Mutating a minibinder against a DUF7344 domain-containing protein from Halorussus

The starting design is a 76-residue minibinder that lays two helices across a largely helical face of its target, a Halorussus DUF7344 domain-containing protein. All structures and outcomes here are computed predictions, not measurements.

Target: MSDTNRLGATDAENGLRTTETADDAALNQAFDVLGDRRRRAVLETLYAADEPARSIEDLAGVLARGPDGSDRERALVGLHHSTLPRLADEGVVDFDPRTDVVRYRGTDPLDELLDVLVDESDCPD

Starting binder: RRRRRLSLDQLERFLERLREHFKQEMKDLVERMAGSADDGDDSDDIREKYESIREFFEKLLRKFERRIERHRREAA

Predicted structure:
């Protein structure tokens, strides 16, 4: 069963690997994750805060102010059934539905992209 | 604060990969639009997704370019 993991270590000898493939996969994941407006709003909120974990209620407040114009309760439903499950599936957040706590996990490329995205100034003061 | 200072090399590497990903994503969406052209209704949805993603990636590209320009001025 674990022998397939060892095949990855020999790919360099076969010449069919690229070291860029692992970085490309992580970067592609980050772009896909940020391609949705609601996922982007959640991640920007978590990344900009100094706290690594936030309640789903806090996030719902952010989404309720979004362009959809939905209320907090509709935002909570969307977070619970769509946005957070997708982010958890991608491994970029940890979401515990028993405690309603979301923890930012991120990846190196996602962190870099979010740093650029949350910077709203042309020059830093 | 969690802000990190990106090196110029890192910024340029991300910009190159962003451009490559943008090209591939747009190519995939164009292929989907061609595959859905016969349905009509689905082509409108995919076209709107195409424009939304294009606008987002173009904004992201501009932000990276501004960050790189700032680094070049600071290095000079």
């Amino acid at each position: 069963m674990s022998d397939t993991n060892r095949l990855g270590a020999t790919d360099a000898e076969n010449g069919l690997r690229t070291t860029e493939t692992a970085d490309d996969a992580a970067l592609n994941q980050a772009f896909d994750v940020l391609g949705d407006r609601r996922r982007r709003a959640v991640l920007e909120t978590l990344y900009a805060a100094d706290e690594p974990a936030r309640s789903i209620e806090d996030l719902a407040g952010v989404l309720a102010r979004g362009p959809d114009g939905s209320d907090r309760e509709r935002a909570l439903v969307g977070l619970h059934h769509s946005t957070l499950p997708r982010l958890a599936d991608e491994g970029v957040v940890d979401f515990d539905p028993r405690t309603d706590v979301v923890r930012y996990r991120g990846t190196d490329p996602l962190d870099e992209l979010l740093d650029v995205l949350v910077d709203e100034s042309d020059c830093p003061d | 604060r969690r802000r990190r200072r990106l090196s110029l090399d890192q910024l340029e590497r991300f910009l190159e990969r962003l451009r490559e990903h943008f090209k591939q994503e747009m190519k995939d969406l164009v292929e989907r639009m061609a595959g859905s052209a016969d349905d009509g209704d689905d082509s409108d949805d995919i076209r709107e997704k195409y424009e939304s993603i294009r606008e987002f990636f173009e904004k992201l590209l501009r932000k990276f370019e501004r960050r790189i320009e700032r680094h070049r001025r600071e290095a000079a």

The binder's first helix covers target Leu27 and Phe31 with Phe14, Leu18 and His21. Its second sets Phe56, Leu60, Lys63 and Phe64 against a patch formed by target Leu34, Leu113, Val116 and Leu117. At the edges, binder Arg17 pairs with target Asp23, and binder Arg67 with target Asp115 and Asp119. All mutations are in the binder, and each design is compared with the best so far, called the reference.

1. The R2I+R17Y+F64W variant is predicted to bind more weakly than the reference. The model cannot place it reliably, so its contacts are unknown. Tyrosine lacks the charge that paired binder Arg17 with target Asp23, and tryptophan might crowd target Leu113 and Val116, but either explanation is conjecture.

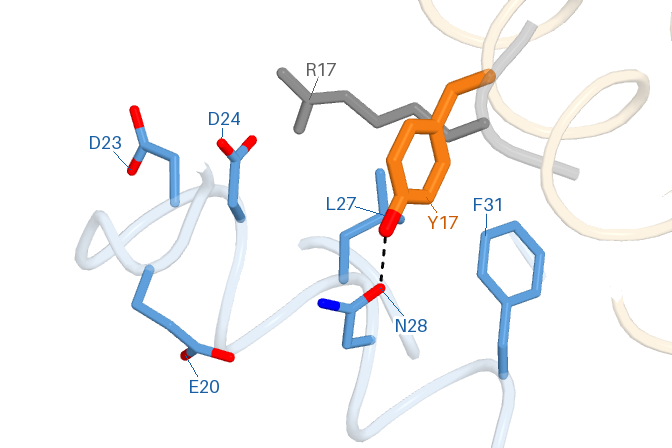
R17Y near target Asp23, Asp24 and Leu27, with the old side chain gray, the new one orange and target residues blue. The close-ups each come from a single predicted structure, whose polar contacts are dashed; a bond that most other predictions lack is treated as absent in the text.

2. Following R2P+L6I+H21A, the target is expected to be bound less well. Again no trustworthy pose emerges. Binder His21 lay against target Phe31 and hydrogen-bonded to Asn28. Alanine is too small to fill that role, a plausible cost that cannot be separated from the other mutations.

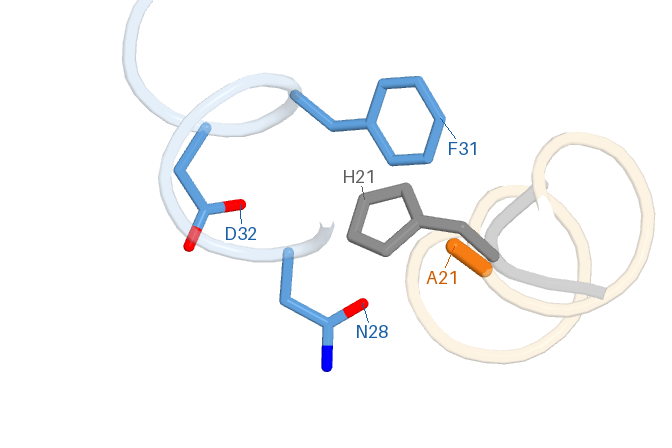
H21A, laid onto the reference pose, with target Asn28, Phe31 and Asp32.

3. With F56L+K63A+F64N, predicted binding deteriorates. Binder Leu56 keeps the phenylalanine's contacts with target Leu34, Arg40 and Leu117. However, Ala63 trades target Val116 and Leu117 for Glu120, and polar Asn64 abandons Leu113 and Val116. Uncovering this hydrophobic patch seems the likeliest problem.

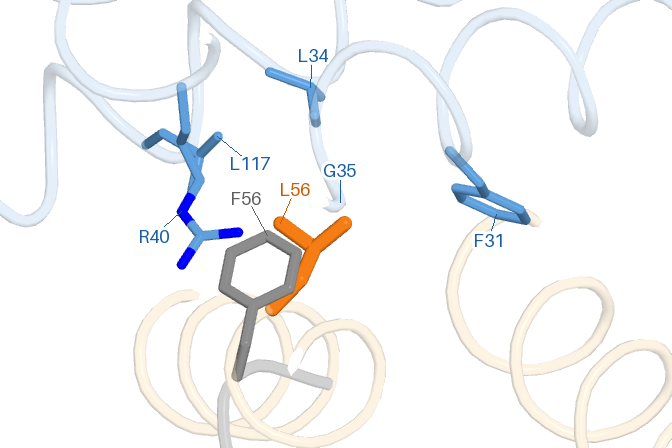
F56L among target Leu34, Arg40 and Leu117.

4. R17S+R66Y is predicted to be on par with the reference. Binder Ser17 still touches target Leu27 but forfeits the salt bridge to Asp23, while Tyr66 settles against target Asp122. New bridges from binder Arg2 and Arg67 may compensate. The starting design remains the reference.

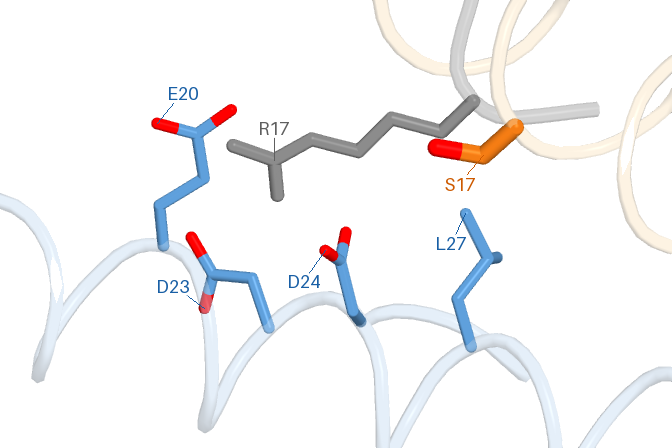
R17S beside target Asp23 and Leu27.

5. The R2P+R13K+F14Y variant is predicted to bind more strongly, and it becomes the reference. Binder Tyr14 keeps the ring's contacts with target Leu27, Pro109 and Glu112 and adds Leu113. Pro2 only grazes the target, Lys13 makes no lasting contact, and binder His21 switches its hydrogen bond to target Asp32. The tyrosine is the most visible change, but its contribution is not isolated.

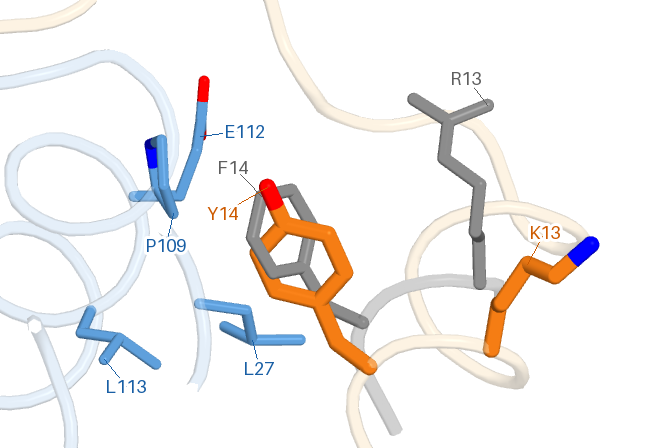
F14Y and R13K, with target Leu27, Pro109, Glu112 and Leu113.

6. Y14F+F56R+L60I leaves the binder's predicted affinity about where it was. The pose shifts, putting binder Phe14 on target Leu27, Phe31 and Leu113. Arg56 exchanges hydrophobic packing for a salt bridge to target Glu44, and Ile60 holds on to target Leu117. The interface apparently accommodates this trade, but the reference is unchanged.

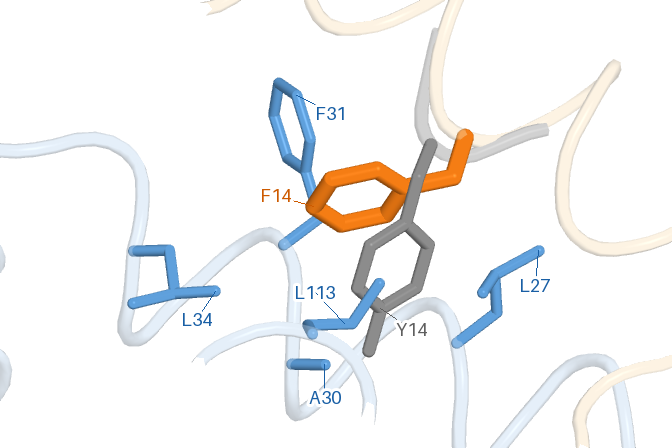
Y14F near target Leu27, Phe31 and Leu113, with the old binder laid onto the new pose.

7. The R4E+L60N variant is modelled as a weaker binder. Binder Asn60 still meets target Leu117, but now offers a polar amide to a hydrocarbon surface, and binder Phe57 leaves target Phe31. Glu4 also brings negative charge near target Asp115. Either mismatch could be responsible.

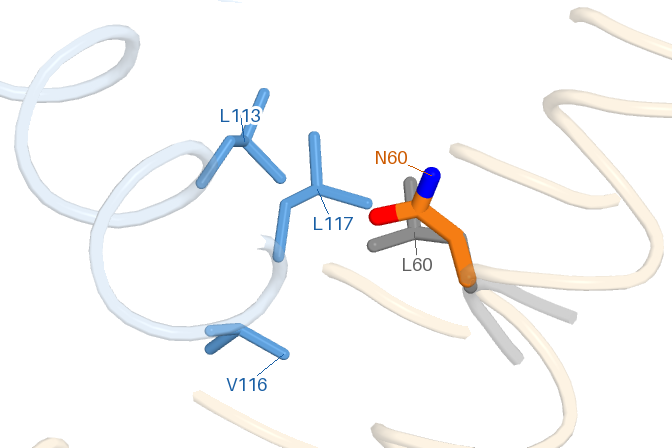
L60N facing target Leu113, Val116 and Leu117.

8. After R17Q+L18Q+R70S, the target is predicted to be held less tightly. The pose moves. Binder Gln17 loses target Asp24 and Leu27, and Ser70 gives up salt bridges to target Asp119 and Asp122. Gln18 stays on target Phe31, though its amide probably suits the ring less well than leucine does.

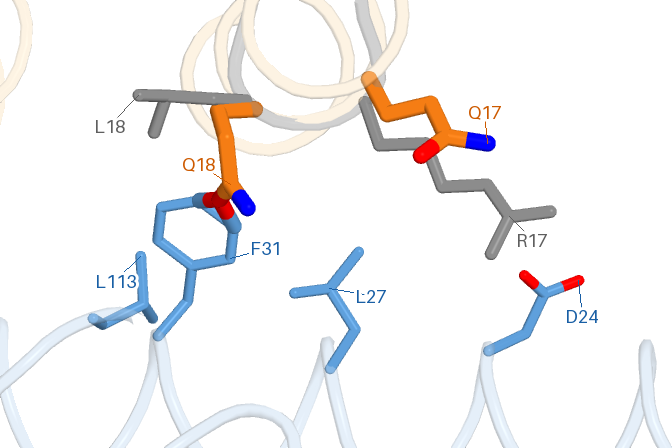
R17Q and L18Q with target Asp24, Leu27 and Phe31.

9. For R4K+F57D+K63N, computed binding declines. Binder Lys4 gains a salt bridge to target Glu112, but Asp57 makes none of the phenylalanine's contact with target Phe31. Asn63 touches target Val116 and hydrogen-bonds to its backbone, yet no longer reaches Leu117 or Cys123. The lost nonpolar cover seems to outweigh the polar gains.

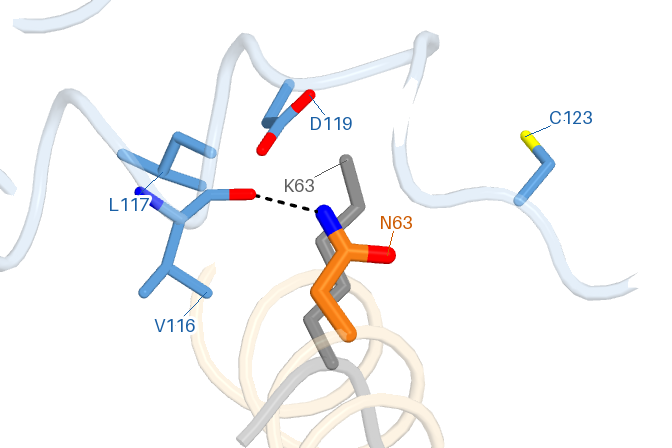
K63N beside target Val116, Leu117 and Cys123.

10. L6E+R17Y+R66K is expected to be a poorer binder than the reference. Binder Glu6 loses the leucine's contact with target Glu112, perhaps through charge repulsion. Tyr17 adds target Phe31 and a hydrogen bond to Asn28 but cannot form a salt bridge with Asp24, and binder His21 loses its bond to target Asp32. Lys66 rests on target Asp122.

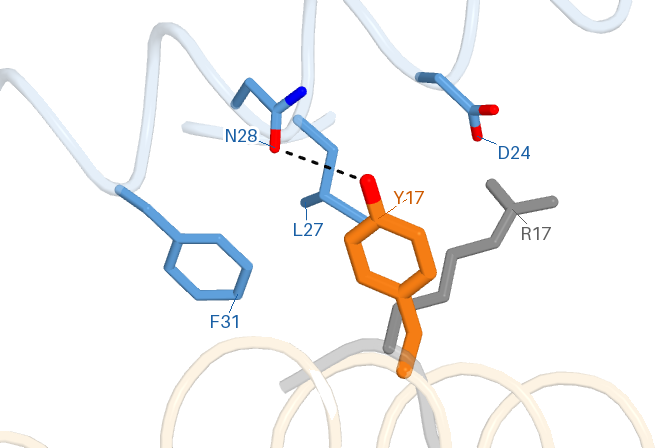
R17Y among target Asp24, Leu27, Asn28 and Phe31.

11. The R4L+R17L variant is predicted to match the reference, which stays in place. Binder Leu17 preserves the packing against target Asp24 and Leu27 without the salt bridge, while Leu4 lies on target Asp111 and Glu112. As with serine in design 4, the charge at binder position 17 appears dispensable.

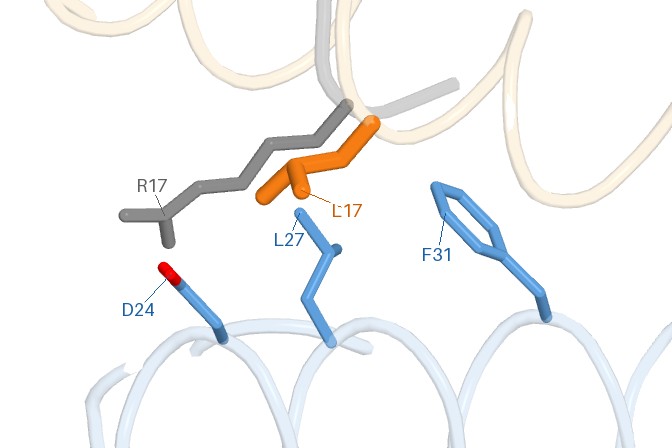
R17L against target Asp24 and Leu27.

12. F56E+R62T makes no clear difference to predicted binding and is not kept. Binder Glu56 leaves target Leu34 and Leu117, touches Gly35 and Arg37, and pairs with Arg40. Binder Leu60 picks up target Leu34, which may soften the loss, while Thr62 has no lasting contact. Position 56 seems to straddle hydrophobic and charged surfaces.

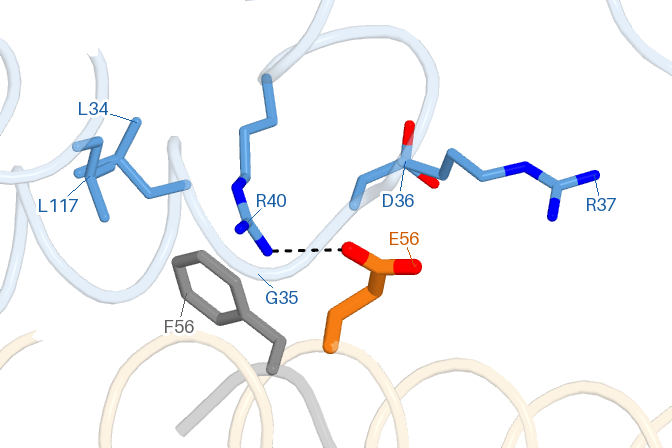
F56E near target Leu34, Gly35, Arg37 and Arg40.

13. The L6I+K13Y variant is a stronger predicted binder and takes over as the reference. Binder Ile6 touches target Glu112 as leucine did. Tyr13 hydrogen-bonds to target Asp24, where lysine had no steady partner, and binder Arg4 now meets target Asp111. A hydroxyl donating to a carboxylate is a reasonable explanation, although neither mutation is tested alone.

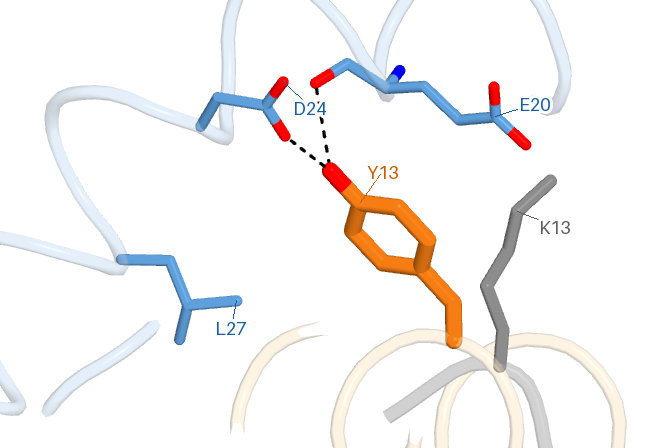
K13Y with target Glu20, Asp24 and Leu27.

14. Following H21Y+I53E+F56L, the target is expected to be bound better, so all three mutations carry forward. Binder Tyr21 replaces histidine's hydrogen bonds with packing across target Asn28, Phe31 and Asp32. Glu53 rests on target Gly35, and Leu56 preserves the phenylalanine's contacts. Binder Phe22 reaches target Phe31 as Phe57 leaves it, and binder Glu48 pairs with target Arg38. The broader ring and better charge matching may both help.

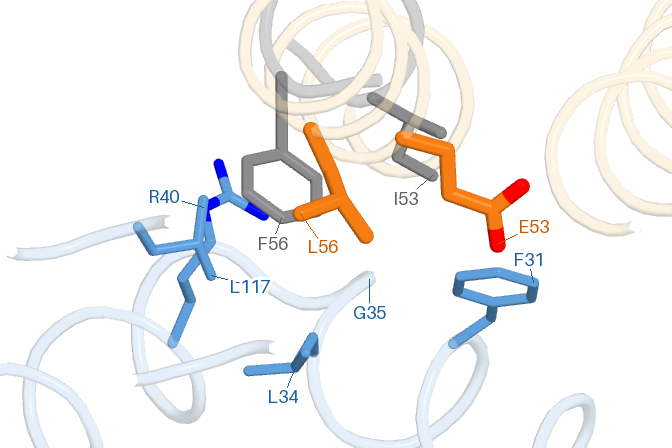
F56L and I53E with target Leu34, Gly35, Arg40 and Leu117.

15. With R3M+E53Y, predicted binding is essentially unchanged, and the reference stands. Binder Tyr53 keeps target Gly35 and hydrogen-bonds to both the side chain and backbone of Asp32, while Met3 touches target Asp119. The contacts do not explain why these additions bring no gain.

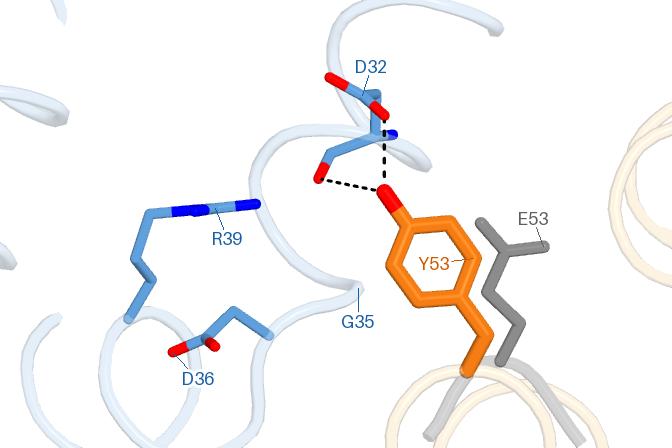
E53Y beside target Asp32 and Gly35.

16. E55R+L56H is predicted to bind more weakly than the reference. Binder His56 retains the leucine's partners and adds hydrogen bonds to target Arg40 and the Leu34 backbone. Arg55, however, loses the glutamate's salt bridges to target Arg37 and Arg40. Since position 56 tolerates charged residues in designs 6 and 12, the charge reversal at 55 is the stronger suspect.

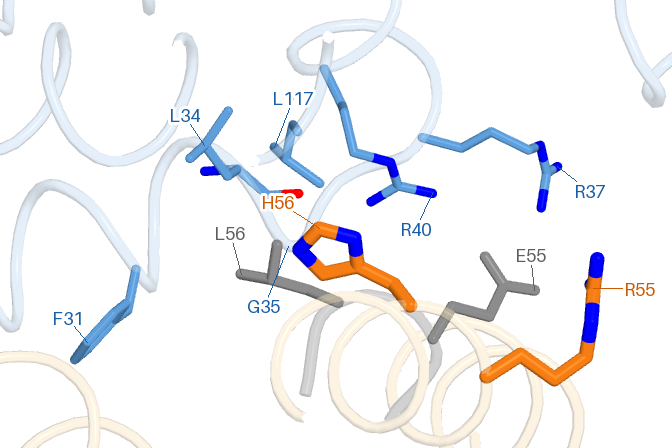
L56H and E55R with target Leu34, Arg37, Arg40 and Leu117.

The best overall is design 14, carrying R2P+L6I+R13Y+F14Y+H21Y+I53E+F56L relative to the start. It is predicted to bind far better than the starting design, and its interface is modelled with confidence.

Final binder: RPRRRISLDQLEYYLERLREYFKQEMKDLVERMAGSADDGDDSDDIREKYESERELFEKLLRKFERRIERHRREAA

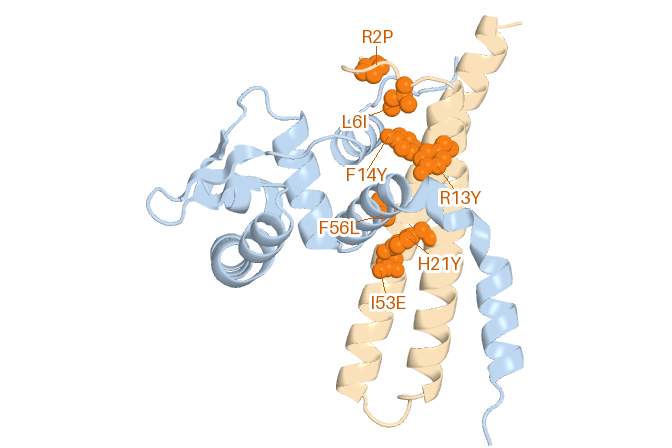
The final complex, with the target pale blue, the binder pale orange and side chains that differ from the start as orange spheres.

The predictions favor a hydrophobic center with a charge-matched rim, though every design combines mutations, so individual preferences are inferred. On the binder's first helix, they favor aromatics at 14, 21 and 22 and leucine at 18 over target Leu27 and Phe31, with Tyr13 reaching target Asp24. On the second, they favor leucine or isoleucine at 60, a long lysine at 63 and phenylalanine at 64 over target Leu113, Val116 and Leu117. Binder positions 17 and 56 are more accommodating.

Around the rim, the predictions favor acidic binder residues at 48 and 55 facing target Arg37, Arg38 and Arg40, and basic ones such as Arg4 and Arg67 facing the acidic stretch from target Asp108 to Asp122. They argue against small or polar replacements over the hydrophobic center, glutamate at binder positions 4 or 6, and positive charge at 55.